Designing a nanobody against bacterial ThiS

This site on ThiS, a bacterial thiamine biosynthesis protein, posed a mixed chemical problem. Valines and a phenylalanine lay among glutamates and exposed backbone, so a binder had to cover greasy surface without stranding polar groups. All structures and binding effects described here were computed, and none was measured.

Target sequence: MHLMVNGQEKELAAGSTVADLVADCGFRPGSVVVERNEEIVSGEAWRDVQLATDDVIEIVQFMGGGC

Starting nanobody: QVQLVESGGGLVQAGASLRLSCAASGSTEYFYYSLFGWYRQAPGKQRELVAAIINYNGYTNYADSVKGRFTISRDRAKNMVYLQMNSLKPEDTAVYYCNFRRAVRGSLEESWGQGTQVTVSS

Structure prediction before any mutation:
């Protein structure tokens, strides 16, 4: 599936969660803040929130650049 | 919409300690899921990350050059962020800036303080 992460296209396997995305980007649990479709996804919910095609994800991190 | 004011800079000898403070103001709803950071810029060099903290869970990150010497912390009740700087070296001489970041409506909101000078003499 294709989605937007920090303004760039990204491809993930179907059925991927927010936790899967964060790990794929190389971030440790709790090390970033995630907004999905203009709503914050709390760290406790990352593993339970499934991503969908064309989701718009903002990952807020300490450094520029990204996933 | 978020304003940051740094304080606590000064002139110290190598090996000394300083504590920087950053006072954040604005709506408190913006602060919970925000990231605060300390950056520094020496003359002729690019601004670099020193330390950062995620406000709600306290997760921290440090530049390799300051690990073990600097500690970032926050007081969520007072909307304060601190940088404890121990074992200061002349190489730590820079203007130190407080930074705020948050996702808002699919984009990044960012604010900077005006900076506080730290000078470490040998």
């Amino acid at each position: 599936m294709h989605l937007m992460v920090n303004g760039q296209e990204k491809e993930l396997a179907a059925g991927s969660t927010v936790a899967d995305l964060v790990a794929d980007c190389g971030f440790r649990p709790g090390s970033v803040v995630v907004e999905r479709n203009e709503e914050i996804v709390s760290g406790e919910a990352w593993r339970d929130v499934q991503l969908a095609t064309d989701d718009v994800i903002e990952i807020v991190q300490f450094m520029g650049g990204g996933c | 919409q978020v304003q940051l004011v740094e304080s606590g800079g000064g002139l110290v000898q190598a090996g000394a300690s300083l504590r920087l403070s950053c006072a954040a103001s604005g709506s408190t709803e913006y602060f919970y899921y925000s990231l605060f950071g300390w950056y520094r810029q020496a003359p002729g060099k690019q601004r670099e990350l020193v330390a950062a903290i995620i406000n709600y869970n306290g997760y921290t990150n440090y530049a390799d050059s300051v690990k073990g010497r600097f500690t970032i912390s926050r007081d969520r009740a007072k909307n304060m962020v601190y940088l404890q700087m121990n074992s200061l070296k002349p190489e730590d001489t820079a203007v130190y800036y407080c930074n705020f970041r948050r996702a808002v409506r699919g984009s990044l909101e960012e604010s900077w303080g005006q900076g506080t000078q730290v000078t470490v003499s040998s």

Numbering runs sequentially along each chain, without an antibody scheme. Every mutation was made in the nanobody, on the best design so far, called the template.

1. G106L replaced a CDR3 glycine whose backbone hydrogen-bonded to target Glu35. By the model, binding was about as likely as before, and the template stayed. Leu106 kept the bond and added contact with target Glu35, Asn37, Glu38 and Val56, but this mostly polar patch apparently offered a leucine little reward.

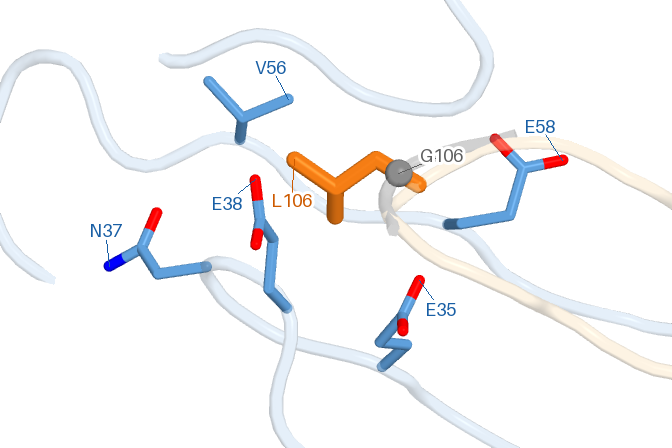
G106L near target Glu35, Asn37, Glu38 and Val56, with the old side chain gray, the new one orange and target residues blue. Throughout, dashed lines are the polar contacts of just the one model drawn; the discussion ignores those that don't recur across predictions.

2. Y59A removed a CDR2 ring lying against target Gly30, Ser31 and Phe62, while R102K changed a CDR3 residue that grazed target Val60. The design was far less likely to bind, by the model, and was dropped. No reliable pose emerged. Losing the ring seemed the likelier cause, though neither mutation was tested alone.

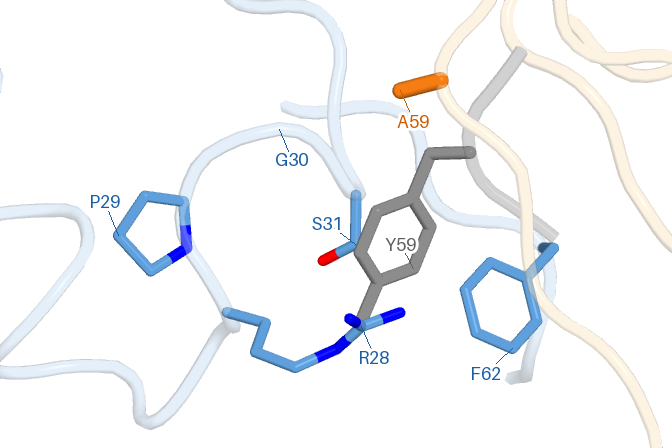
Y59A beside target Gly30, Ser31 and Phe62.

3. A52I, Y59I and L108H altered the binder's Ala52 on target Phe62, Tyr59 on target Gly30 and Ser31, and Leu108 on target Val60. Predicted binding became far less likely, so the template stood. The model could not place this variant confidently. Crowding at 52, the missing ring or a more polar 108 could each have contributed.

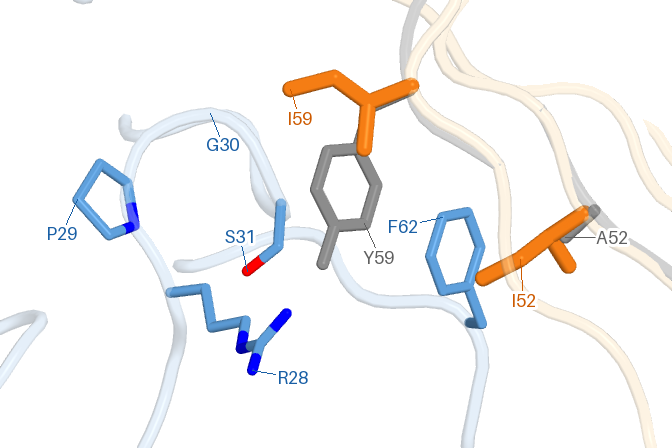
Y59I and A52I overlaid on the template's pose, near target Gly30, Ser31 and Phe62.

4. S34A, A103L and S107R came together. In the binder, Ser34 had no steady contact, Ala103 rested on target Glu35 and Glu58, and Ser107 brushed the same glutamates. The model rated this design more likely to bind, and it became the template. Leu103 also reached target Val60, while Ala34 and Arg107 held no lasting contact. Binder Tyr33 gained target Ser42, and binder Tyr56 bonded to the backbone of target Gly43. Extra hydrophobic coverage at 103 was a plausible reason, but was not isolated.

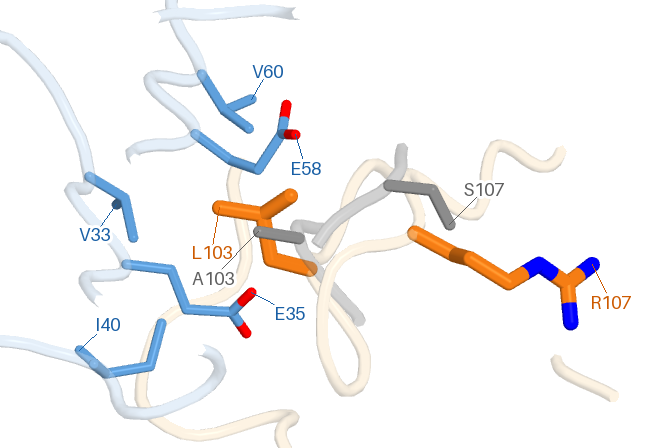
A103L and S107R near target Glu35, Glu58 and Val60.

5. L35Q changed a CDR1 leucine nestled against target Val33, Val60, Gln61 and Phe62, and N61V changed a CDR2 asparagine touching target Phe62 and Met63. The pair was far less likely to bind in the model and was discarded. Gln35 bonded to the target's Val60 backbone but lost Gln61, and Val61 lost target Met63. One hydrogen bond may not have repaid burying an amide among nonpolar groups.

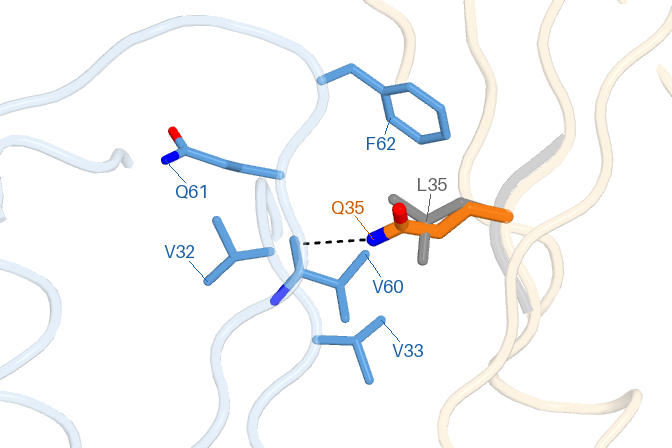
L35Q among target Val33, Val60, Gln61 and Phe62.

6. Y56V, L103E and G106N replaced the tyrosine bonded to target Gly43, the leucine covering target Glu35, Glu58 and Val60, and the glycine bonded to target Glu35. By the model, binding was much less likely, and the template remained. No dependable pose was found. Glu103 would plausibly repel the target's glutamates, and Val56 had no hydroxyl to offer.

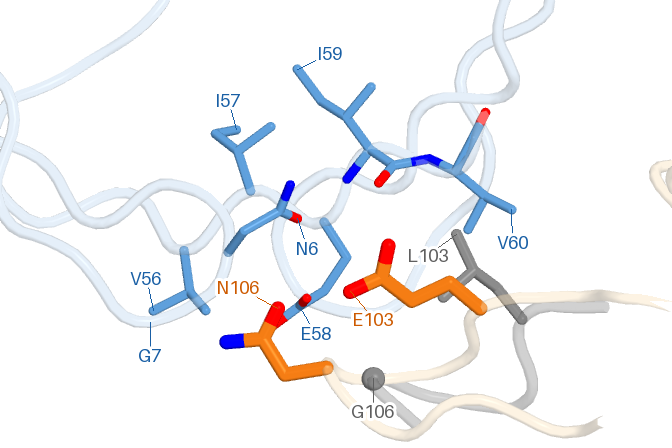
L103E and G106N overlaid on the template's pose, near target Val56, Glu58 and Val60.

7. R101I and V104F both fell in CDR3, where Arg101 touched target Val60 and bonded to the backbone of target Gln61, and Val104 skimmed target Glu35. This design was predicted more likely to bind and took over as the template. Ile101 gave up the bond and sat against target Val60 and Phe62, Phe104 remained peripheral, and binder Arg105 stopped touching target Glu38. A nonpolar 101 probably suited this greasy patch, although Phe104 may have contributed.

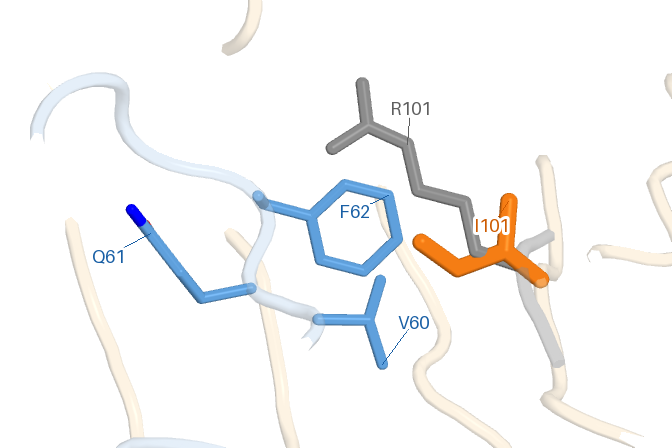
R101I beside target Val60, Gln61 and Phe62.

8. G37M and A52I enlarged the binder's Gly37, which grazed target Phe62, and Ala52, which lay against it. The model judged binding far less likely, and neither was kept. With no trustworthy pose, the reason could only be inferred: these small residues may have left the room that the target's ring needed.

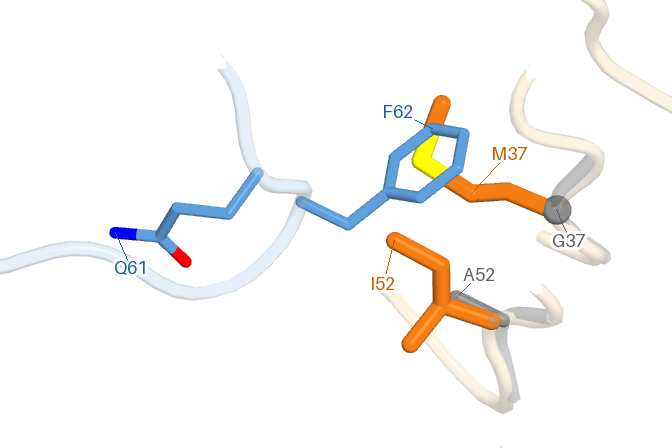
A52I and G37M overlaid on the template's pose, beside target Gln61 and Phe62.

9. N57S shortened a CDR2 asparagine bonded to the backbone of target Gly30. The design was less likely to bind, by the model, and was set aside. Ser57 kept the bond, but its binder neighbors shifted: Tyr56 traded target Gly43 for the Val32 backbone and Val33, Ile54 lost target Val33, and Tyr59 reached target Arg28. Asparagine may have held the loop in a better position.

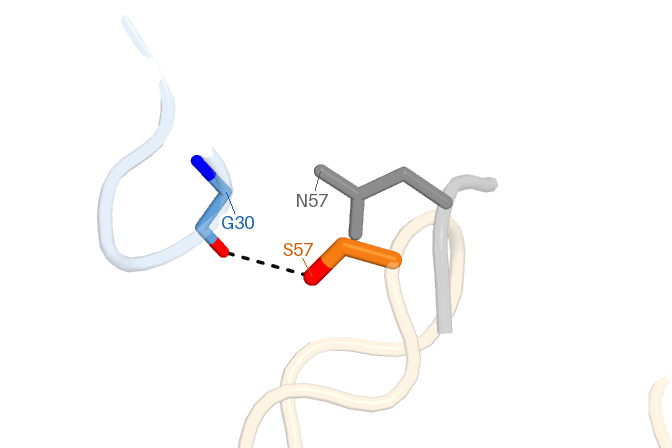
N57S beside target Gly30.

10. Y33M replaced a CDR1 ring resting on target Ile40 and Ser42, and N61M replaced the asparagine against target Met63. Modelled binding was far less likely, leaving the template unchanged. The pose was uncertain. Flexible methionine may have been a poor substitute for a flat, hydroxyl-bearing ring, but either mutation could have been responsible.

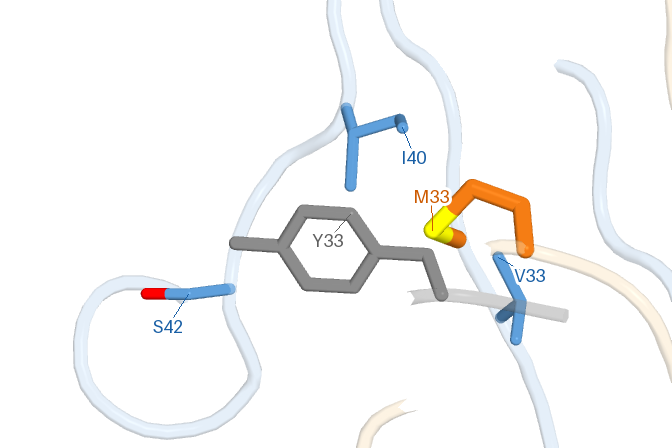
Y33M near target Val33, Ile40 and Ser42.

11. G37I and A52F changed the small binder residues beside target Phe62, and F104H changed one that skimmed target Glu35. This combination came out far less likely to bind in the model and was rejected. It had no convincing pose, consistent again with crowding around the target's phenylalanine.

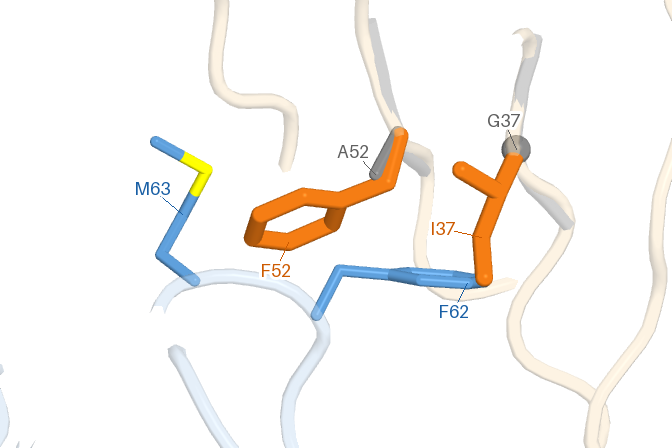
A52F and G37I overlaid on the template's pose, near target Phe62 and Met63.

12. F36R, I101W and R105H replaced a phenylalanine at the fringe of target Phe62, the isoleucine on target Val60 and Phe62, and an arginine whose backbone bonded to target Glu35. By the model, the design was much less likely to bind, so the template held. Arg36 stayed marginal and His105 kept the bond, but Trp101 lost target Phe62. Binder contacts with target Val33, Ser42 and Gly43 also disappeared. Tryptophan may have been too bulky, or Arg36 may have disturbed the nanobody's fold.

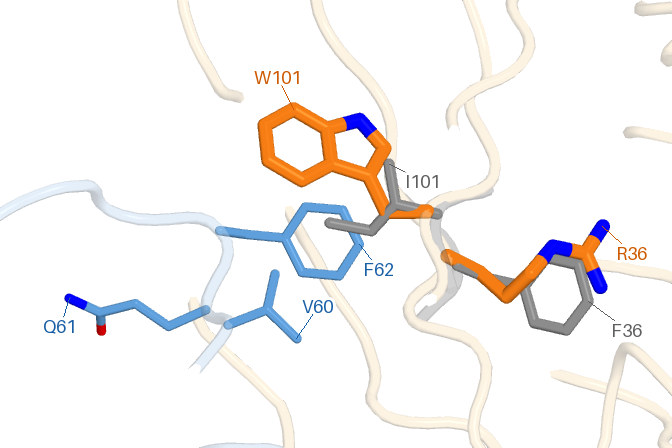
I101W and F36R near target Val60, Gln61 and Phe62.

13. I54N, N57S and R105K altered the isoleucine covering target Ser31, Val32 and Val33, plus the residues bonded to target Gly30 and Glu35. Binding was predicted to be far less likely, and all were dropped. Ser57 and Lys105 kept their bonds, Asn54 swapped its packing for a bond to the target's Gly30 backbone, and binder Tyr56 moved from target Gly43 to Glu44. The drop exceeded that of N57S alone, suggesting a cost for uncovering the valines.

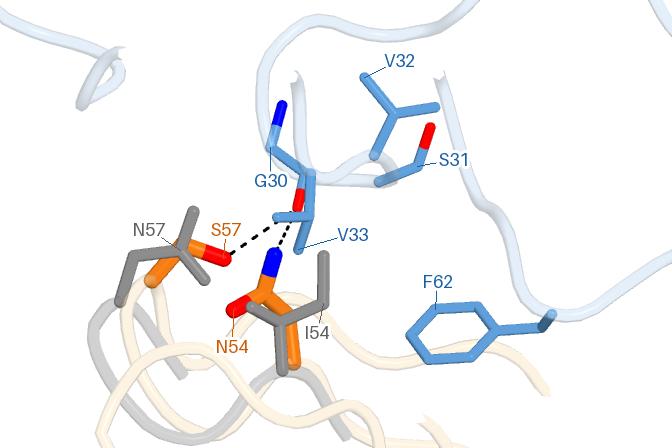
I54N and N57S near target Gly30, Ser31, Val32 and Val33.

14. Y56F removed the hydroxyl from the tyrosine bonded to target Gly43, and R105Y replaced the arginine bonded to target Glu35. The model made this design far less likely to bind, and the template stayed. Both bonds vanished, with Phe56 only brushing target Val33 and Tyr105 target Glu35 and Glu38. New CDR2 contacts with target Phe62 apparently could not compensate.

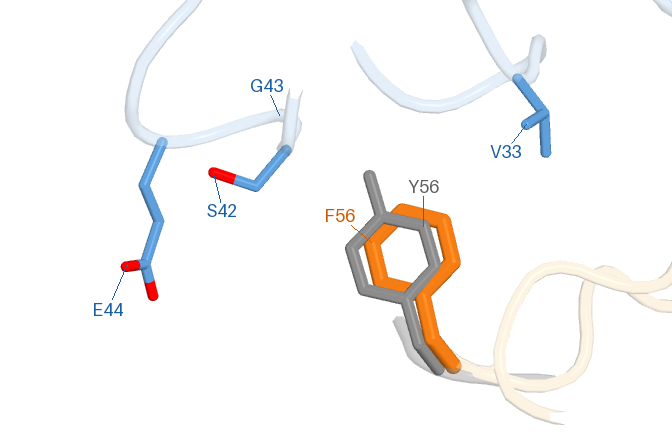
Y56F near target Val33, Ser42, Gly43 and Glu44.

15. Y33E and F104R put charges in place of the ring on target Ile40 and Ser42 and the ring near target Glu35. Binding was far less likely by the model, and neither was retained. No pose could be trusted, but a carboxylate would be an unpromising partner for the target's isoleucine.

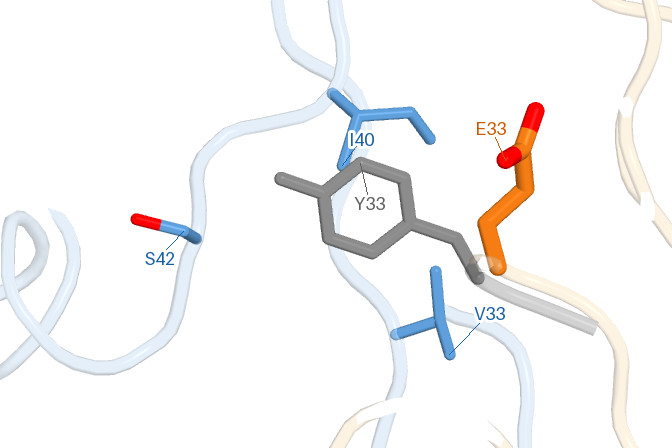
Y33E near target Val33, Ile40 and Ser42.

16. L35I moved the branch point of the leucine against target Val33, Val60, Gln61 and Phe62. By the model, the design was more likely to bind, and it became the template. Ile35 kept all but Phe62. Binder Tyr39 shifted from target Phe62 to Met63, packing on it and bonding to its backbone, while binder Asn61 moved the opposite way. The new shape probably let this target segment settle better while its valines stayed covered.

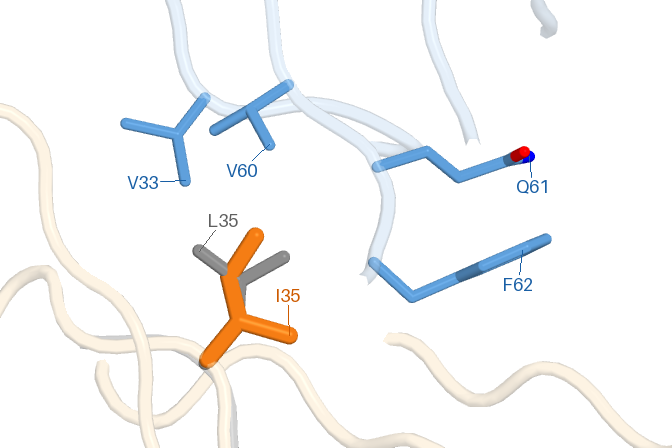
L35I among target Val33, Val60, Gln61 and Phe62.

17. Y33F, I54L and Y59L changed the binder residues on target Ile40 and Ser42, on target Ser31 through Val33, and on target Gly30 and Ser31, respectively. The result was far less likely to bind in the model and was not adopted. No clear pose formed, hinting that hydrophobicity alone could not replace particular shapes or hydroxyls.

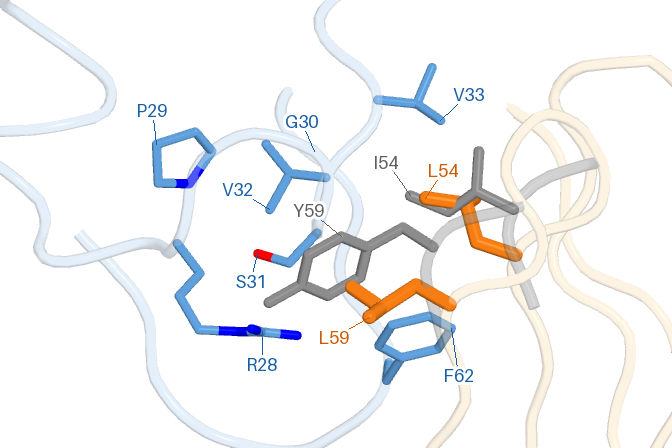
I54L and Y59L near target Gly30, Ser31, Val32 and Val33.

The best was design 16, carrying S34A, L35I, R101I, A103L, V104F and S107R. It had a confidently modelled interface and was predicted far more likely to bind than the starting nanobody.

Final sequence: QVQLVESGGGLVQAGASLRLSCAASGSTEYFYYAIFGWYRQAPGKQRELVAAIINYNGYTNYADSVKGRFTISRDRAKNMVYLQMNSLKPEDTAVYYCNFIRLFRGRLEESWGQGTQVTVSS

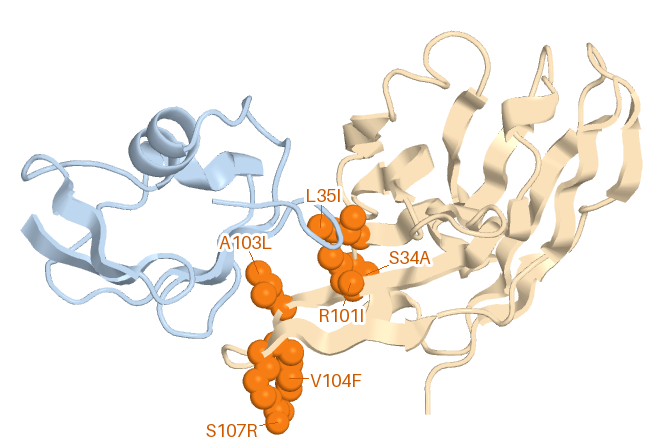
The final complex, with the target pale blue, the binder pale orange and side chains differing from the start as orange spheres.

The predictions favored branched nonpolar side chains over the target's Val33, Val60 and Phe62, supplied by binder Ile35, Ile54, Ile101, Leu103 and Leu108. Of these, only Ile35 was tested alone. They also favored small binder residues at 37 and 52, leaving room for target Phe62, while framework Tyr39 and Trp112 met target Met63.

Around that core, the favored binder kept Tyr33 on target Ile40, Tyr59 on target Gly30 and Ser31, Tyr56 and Asn57 bonded to the backbones of target Gly43 and Gly30, and its own backbone at 105 and 106 bonded to target Glu35. The predictions disfavored designs with polar replacements at 35 or 54, an acid at 103, bulk at 37 or 52, tryptophan at 101, or substitutes for those rim tyrosines, although each warning came from combined mutations.